Biochemist: How does a nanobody grip a patch of helices and loops where greasy side chains lie among amides and charges? The target is bacterial 2-C-methyl-D-erythritol 2,4-cyclodiphosphate synthase.

Target sequence: MFRIGQSSDIHQLIQGRKLILGGVEIDHERGLLGHSDADALLHAIAESILGALALGDLGKHFPDTAKEYKNMNSLWMLQEVYKMMDKQGYKINNLDALIMIERPKMAPHIAKMRENVAAALHCDIDQVSIKATRGEKMGFVGREEGVLAQCIVLLIKK

Starting nanobody: QVQLVETGGGLVQPGGSLRLSCTASGYTDKHDAYNWVRQAPGKGLEWLSGIFQLAGFTYYVDSVKGRFTISRDNAKNTLYLQMNSLQPDDTAVYFCARGKFTGPGGEMEYWGQGTQVTVSS

A model of the two together, with the target as the first chain:
């Protein structure tokens, strides 16, 4: 009837990269290190869904990108994970996600992130909760070395 | 019956601009996505851009990023593609397509008839 999944993802903050979270480009002097858009929030959401379905992790399903998908980003990856969930006969009941980032403020961007995720997962915005908190100047989050994203998802049989 | 009708094509000089429209009629699902796809003479289909009906978030293939802008007027059930800085290799038939997803290689459930865009001196 129901399935639960969770995941966490960490990316380093560095100068010269764009900061993209939840499919939203955020104005900031530092962005996330990675080959793609390095969207830690979308990665955590996608992997929590795979976990709920017992399908492993993102690396298992997206080890290499085919040439025709070279410009595919994390929102398109989330669409692919939705297809896997739909094929298994499940849909989103709800999800709750957290961004741990010291700066900049996430509050102005949360609504757009929720819209992007709800669209990709074919659910309503009130099924997608995204929150942010800071590291309080402690640890790798507080020292602005990186961003941690977490997600817990509940799936329901269609 | 779902129908998609493209308009706005034509002849334009290099560096010029065109705005394509696609009017949808018939059943719509709030979770559908709309896409622009083109086919140049003698070539296969090339996905250009897409937008979800529920969200204004958009994607573009690298070759048109910065030059083309997709948008949608939900009240008019109309999809737009603003094309700027057009070059001769943008010459193609441009299609509006709808389905559950955006992106290259996506499965489109409904297609328009296409509108010709020709960029030449």
């Amino acid at each position: 009837m129901f399935r639960i999944g969770q995941s966490s993802d960490i990316h380093q903050l560095i100068q010269g990269r764009k900061l993209i979270l939840g499919g939203v480009e955020i104005d900031h002097e530092r962005g996330l290190l990675g080959h793609s858009d390095a969207d830690a929030l979308l990665h955590a959401i996608a992997e929590s869904i795979l976990g709920a379905l017992a399908l492993g992790d993102l690396g298992k399903h997206f080890p290499d990108t085919a040439k025709e998908y070279k410009n595919m980003n994390s929102l398109w990856m989330l669409q692919e994970v939705y297809k896997m969930m739909d094929k298994q006969g499940y849909k989103i009941n709800n999800l709750d996600a957290l961004i741990m980032i010291e700066r900049p403020k996430m509050a102005p961007h949360i609504a757009k992130m929720r819209e992007n995720v709800a669209a990709a997962l074919h659910c309503d915005i009130d099924q997608v909760s995204i929150k942010a908190t800071r590291g309080e100047k402690m640890g790798f989050v507080g020292r602005e070395e990186g961003v941690l994203a977490q997600c817990i998802v509940l799936l329901i049989k269609k | 019956q779902v129908q998609l009708v493209e308009t706005g094509g034509g002849l334009v000089q290099p560096g010029g601009s065109l705005r394509l429209s696609c009017t949808a009629s018939g059943y719509t699902d709030k979770h559908d996505a709309y896409n622009w796809v083109r086919q140049a003479p003698g070539k296969g289909l090339e996905w250009l851009s897409g937008i979800f009906q529920l969200a204004g978030f958009t994607y573009y293939v690298d070759s048109v990023k910065g030059r083309f802008t997709i948008s949608r007027d939900n009240a008019k059930n109309t999809l737009y593609l603003q094309m700027n800085s057009l070059q001769p290799d943008d010459t193609a038939v441009y299609f509006c397509a709808r389905g559950k997803f955006t992106g290259p290689g996506g499965e489109m459930e409904y297609w328009g008839q296409g509108t010709q865009v020709t960029v030449s001196s």

Structural biologist: It has to cover the greasy parts without stranding polar groups away from water. All structures and binding effects here are computed, not measured. Numbering runs sequentially along each chain and follows no antibody scheme.

Biochemist: Take the start as our baseline. Is the L54→S variant, in CDR2, predicted to bind more strongly?

Structural biologist: Yes, much more strongly, so it becomes the baseline. Leucine has no consistent partner, and serine only grazes target E115 and A119. Elsewhere, binder H31 gains a hydrogen bond to the target's C123 backbone, and binder T102 gains one to Q79. Removing bulk may let neighbouring loops settle.

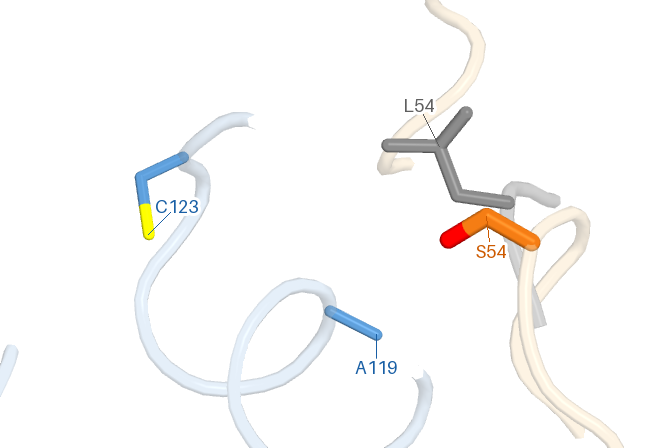
L54→S near target A119 and C123, with the old side chain gray, the new one orange and target residues blue. Only one of the repeated predictions is pictured each time, with dashes for its possible hydrogen bonds; only those that persist from model to model count as bonds in the text.

Biochemist: Does F101→W, in CDR3, enhance predicted affinity?

Structural biologist: No, it diminishes it. Either ring rests against target Q79, Y82 and K83, so the contacts don't explain the loss. Perhaps the larger indole fits less comfortably.

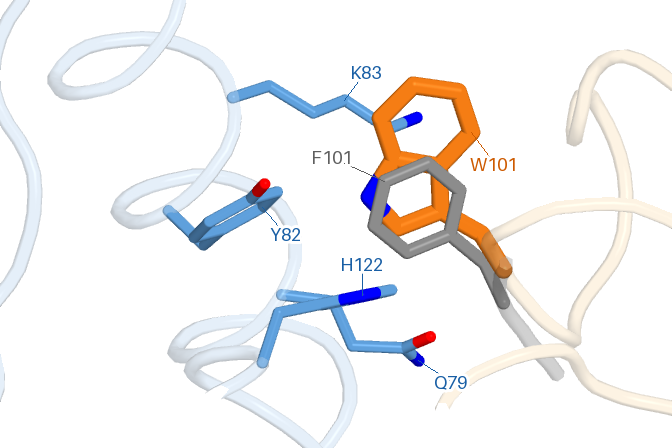
F101→W with target Q79, Y82, K83 and H122.

Biochemist: Rate A55→Y in CDR2 with F101→V and G106→Y in CDR3: helps, hurts, or neutral?

Structural biologist: Hurts predicted binding badly, leaving no reliable pose. In the baseline, A55 meets target E115, F101 covers a helix and G106 skims target K83. Crowding or the lost ring could be responsible.

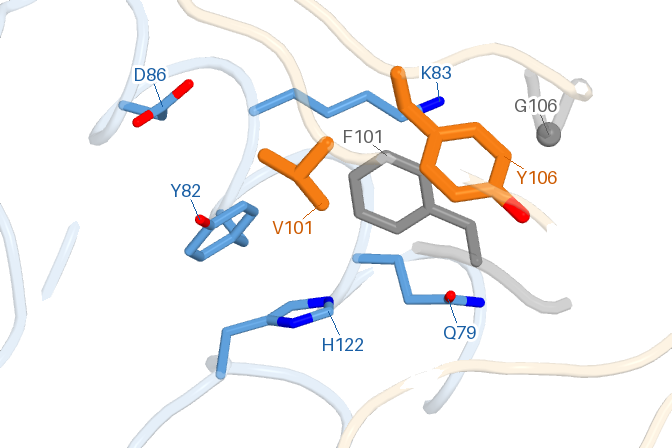
F101→V and G106→Y laid onto the baseline pose, near target Q79, Y82 and K83.

Biochemist: Is the variant with F52→W and G56→S in CDR2, plus T102→I in CDR3, a stronger binder?

Structural biologist: No, it's predicted to bind about as well, so the baseline stays. W52 keeps target A119 and trades Q79 for L75 and A120, while residue 56 brushes K112 instead of N116. I102 retains the backbone hydrogen bond to Q79 but loses threonine's side-chain bond, and binder W47 leaves target W76. Gains and losses may cancel.

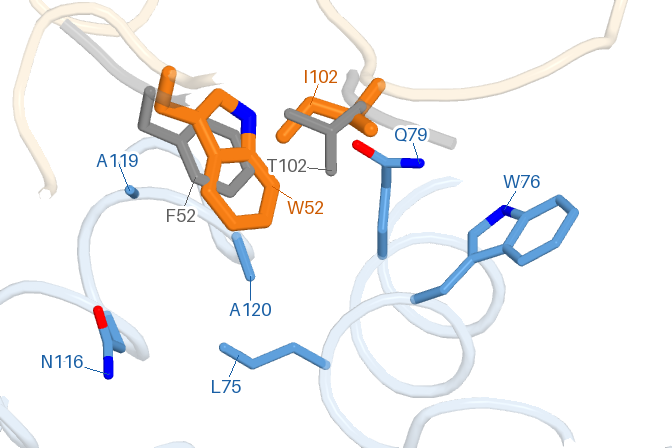
F52→W and T102→I among target L75, Q79, A119 and A120.

Biochemist: Does F57→S, in CDR2, show enhanced affinity over the baseline?

Structural biologist: No, modelled affinity falls. Serine hydrogen-bonds to target N116 but gives up the ring's contact with G23 and L75. The bonds gained with S54 also vanish, as does binder F52's contact with Q79, suggesting that the ring steadies the wider interface.

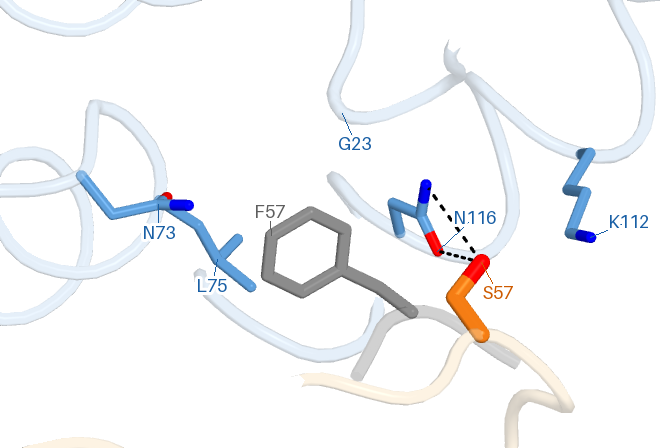
F57→S with target G23, L75 and N116.

Biochemist: How do you rate F57→M with G99→S and P104→Y in CDR3?

Structural biologist: They hurt severely in the prediction, and no convincing complex emerges. Baseline F57 lies against target G23 and L75, and P104 against W76, while G99 has no regular partner. This variant alone can't apportion blame.

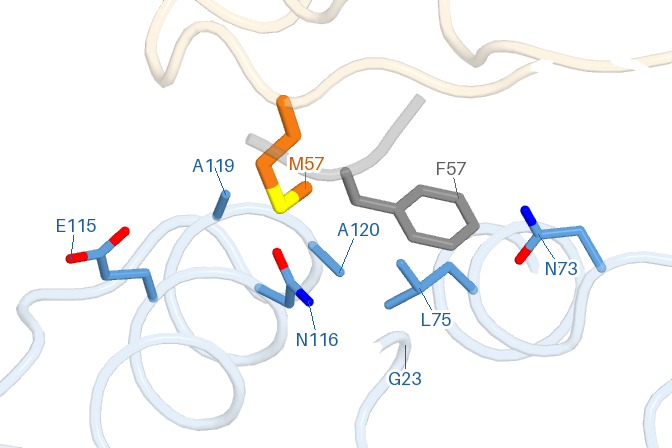
F57→M near target G23, L75, N116 and A119.

Biochemist: Is the F52→L, F101→M, G103→R variant a stronger binder?

Structural biologist: No, it's predicted to be far weaker, with no dependable placement. It removes rings touching target Q79, A119, Y82 and K83, and puts a long cation where CDR3's glycine skirts target W76. Any of these could matter.

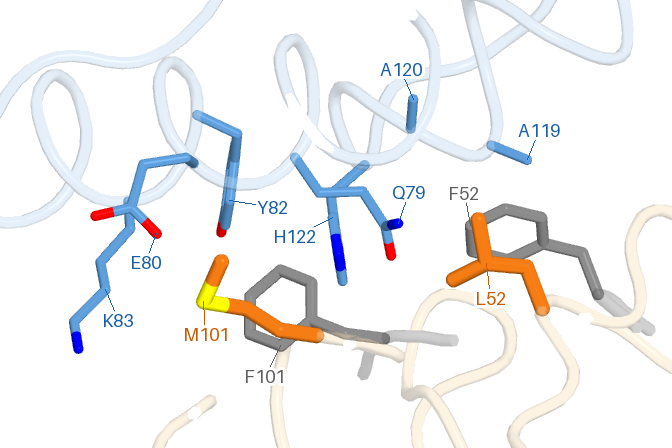
F101→M and F52→L with target Q79, Y82, K83 and A119.

Biochemist: Does Y59→M in CDR2, with F101→H and G103→Y, enhance affinity?

Structural biologist: No, computed affinity drops sharply, and the new contacts are uncertain. Baseline Y59 leans on target W76, with G103 nearby. Redistributing bulk there may disrupt the fit, as may a more polar ring at 101.

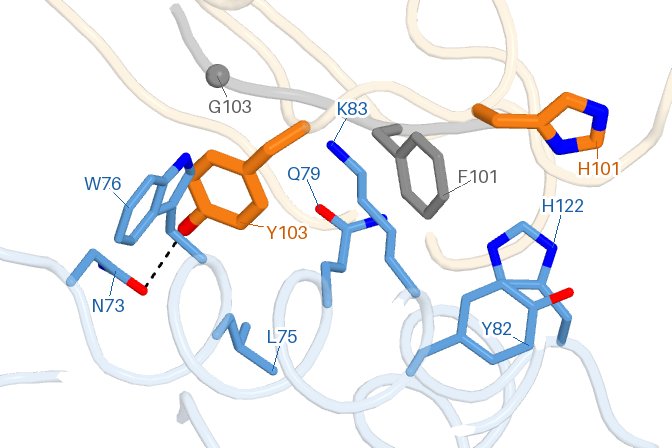
G103→Y and F101→H with target W76, Q79, Y82 and K83.

Biochemist: Rate S54→K, G56→L and F101→M together.

Structural biologist: They hurt predicted binding greatly, and the pose is unresolved. Small binder residues bordering target E115, A119 and N116 become bulky just as F101's ring disappears, so the causes can't be separated.

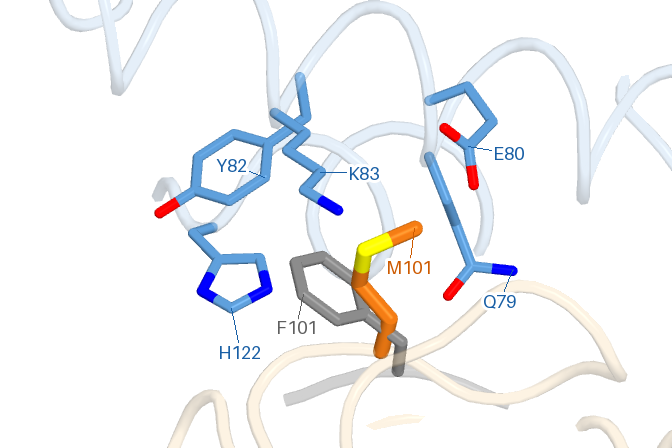
F101→M beside target Q79, Y82 and K83.

Biochemist: Is F57→M alone a stronger binder?

Structural biologist: No, it's modelled as far weaker, with no trustworthy pose. This substitution could therefore account for the earlier loss alongside G99→S and P104→Y. Hydrophobicity seems insufficient against target G23 and L75, where the flat ring probably matters.

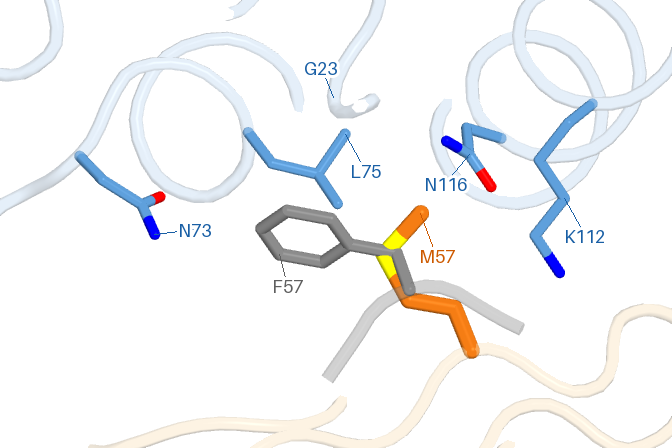
F57→M with target G23, N73, L75 and N116.

Biochemist: Does T102→E enhance affinity?

Structural biologist: No, expected affinity is greatly diminished. Threonine hydrogen-bonds to target Q79 through backbone and side chain, whereas the glutamate variant can't be placed reliably. Since isoleucine is tolerated in combination, charge or length seems a likelier cause than the missing hydroxyl.

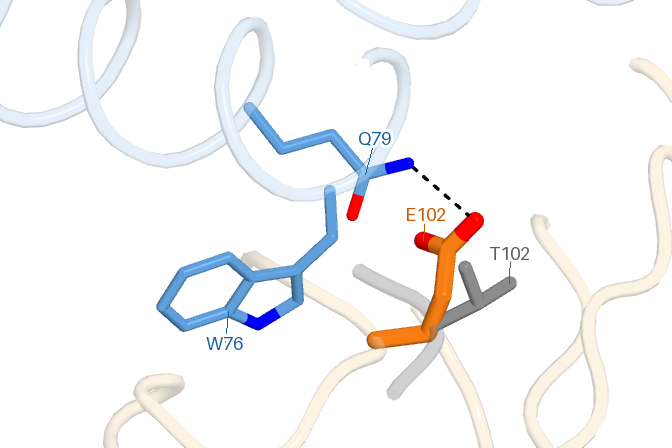
T102→E beside target W76 and Q79.

Biochemist: Rate Y59→D: helps, hurts, or neutral?

Structural biologist: Helps predicted binding, and it joins the baseline. Aspartate keeps contact with target W76 and adds a hydrogen bond to N73. A short carboxylate plausibly suits that amide.

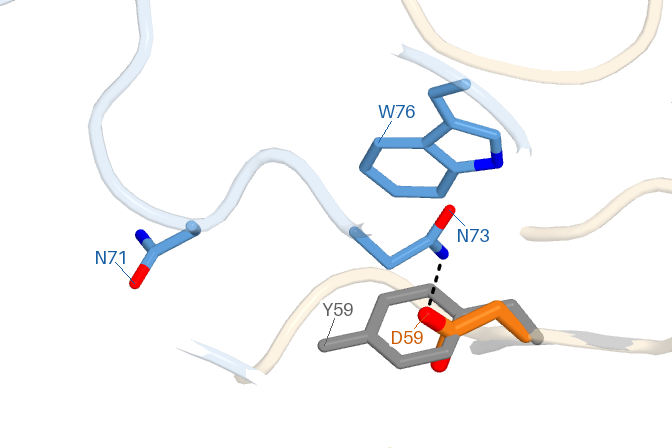
Y59→D with target N71, N73 and W76.

Biochemist: Is the E109→D variant, in CDR3, a stronger binder?

Structural biologist: No, it's predicted to be much weaker. Neither acid consistently touches the target, so direct contacts offer no explanation. Binder A55 loses contact with target N116, and F57 with N73, which hints at an indirect effect through loop shape.

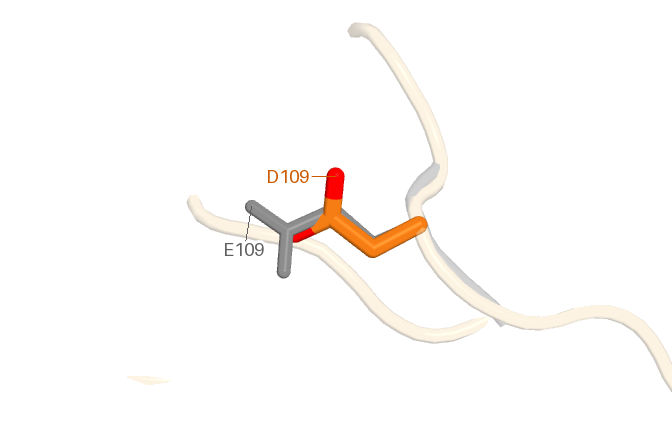
E109→D, with no target residue close enough to draw.

Biochemist: Does G56→T show enhanced affinity?

Structural biologist: No, computed affinity is comparable, so glycine stays. Threonine keeps a glancing contact with target N116 and adds one with K112, apparently too peripheral to matter.

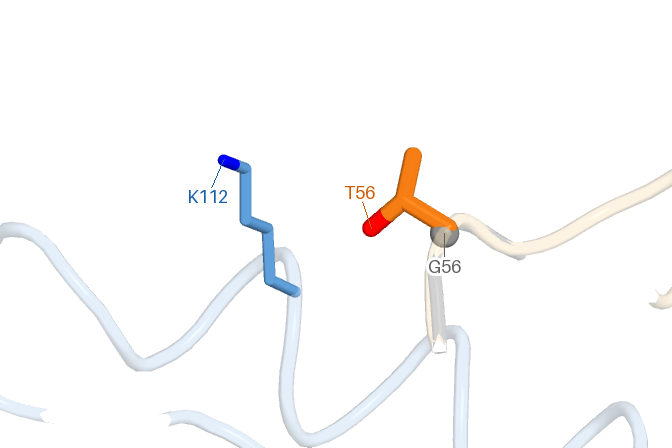
G56→T near target K112.

Biochemist: Rate Q53→R in CDR2, with T102→I and G106→Q.

Structural biologist: They help predicted binding, and all enter the baseline. Q106 hydrogen-bonds to target E80 and K83, where glycine hardly reaches K83. I102 exchanges threonine's side-chain bond for nonpolar contact with target L75, keeping the backbone bond to Q79. Binder F52 shifts from Q79 to L75, and F57 leaves N73. Residue 53 has no stable partner either way, but no substitution can be credited alone.

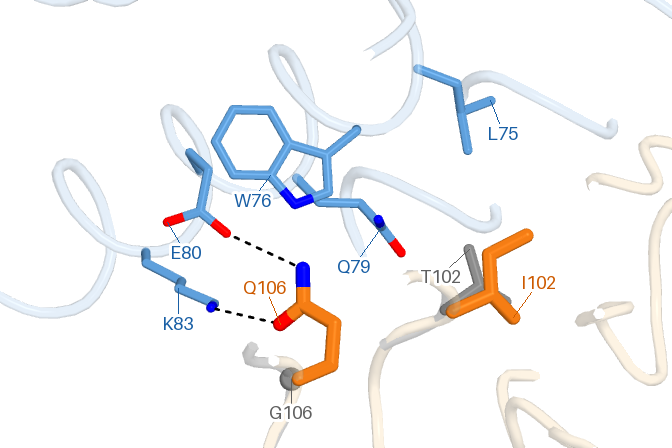
T102→I and G106→Q with target L75, Q79, E80 and K83.

Biochemist: Is the Q106→K variant a stronger binder?

Structural biologist: No, it's expected to bind about as well, so glutamine stays. Lysine forms a salt bridge with target E80, lies along W76 and Q79, and hydrogen-bonds to W76's backbone. Binder P104's backbone also bonds to W76. Losing the K83 bond and binder I102's contact with L75 may offset all that.

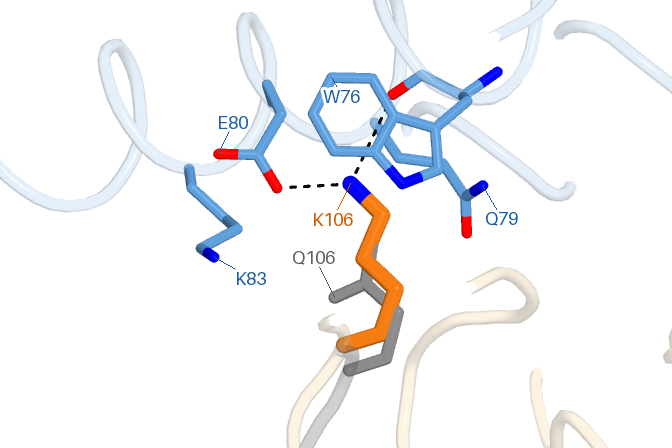
Q106→K with target W76, Q79, E80 and K83.

Biochemist: Does the reversal D59→Y enhance affinity in this baseline?

Structural biologist: No, predicted affinity is diminished. Tyrosine bonds to the target's N71 backbone and touches N73, but loses aspartate's hydrogen bond there. Binder F52 also leaves L75, and F57 loses its backbone bond to N116.

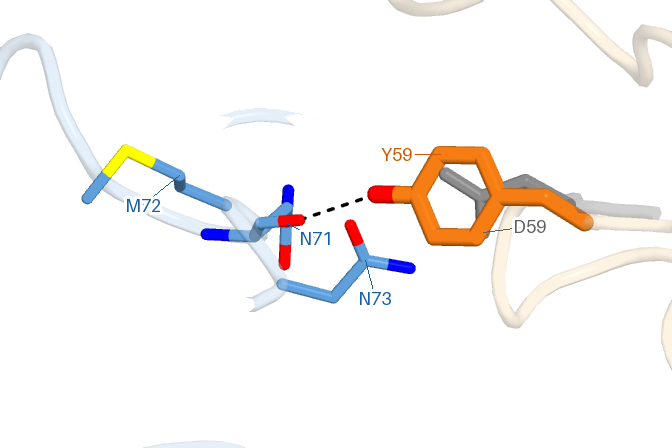
D59→Y with target N71, M72 and N73.

Biochemist: Rate H31→Y in CDR1, with D59→Y and CDR3's G105→I.

Structural biologist: They hurt modelled binding heavily. Y31 keeps histidine's partners, target H122 and C123, and adds a hydrogen bond to D124. Y59 touches target N73 and L75 without aspartate's bond, and residue 105 still lacks a lasting contact. The nanobody shifts, and its Q106 loses the bonds to E80 and K83, which may outweigh any local gain.

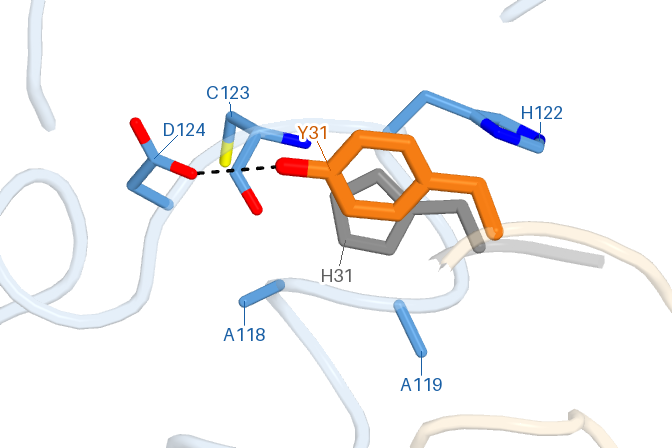
H31→Y with target H122, C123 and D124.

Biochemist: Which design comes out best overall?

Structural biologist: The one carrying Q53→R, L54→S, Y59→D, T102→I and G106→Q. It has a confidently modelled interface and is predicted to bind far better than the start.

Its sequence: QVQLVETGGGLVQPGGSLRLSCTASGYTDKHDAYNWVRQAPGKGLEWLSGIFRSAGFTDYVDSVKGRFTISRDNAKNTLYLQMNSLQPDDTAVYFCARGKFIGPGQEMEYWGQGTQVTVSS

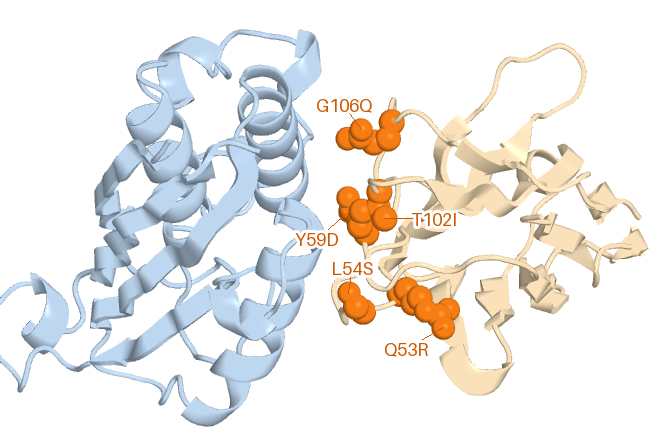
The final complex, with the target pale blue, the binder pale orange and side chains that differ from the start as orange spheres.

Biochemist: So what does this target want from a binder?

Structural biologist: The predictions favor a nonpolar centre with polar partners around it. The centre has phenylalanine at 57 against target G23, L75 and N116, phenylalanine at 101 against Q79, Y82 and K83, an aromatic at 52 by L75 and A119, and an uncharged, branched residue at 102 whose backbone bonds to Q79.

Around that, they favor aspartate at 59 for target N73, and glutamine or lysine at 106 for E80. Binder K30, H31 and K100 hold the target's H122 to D124 loop, though no variant isolates their contributions.

They also favor keeping 54 small and E109 intact. They argue against replacing the rings at 57 and 101, against glutamate at 102 and, on the weaker evidence of combined substitutions, against bulk at 55 or 103 to 105.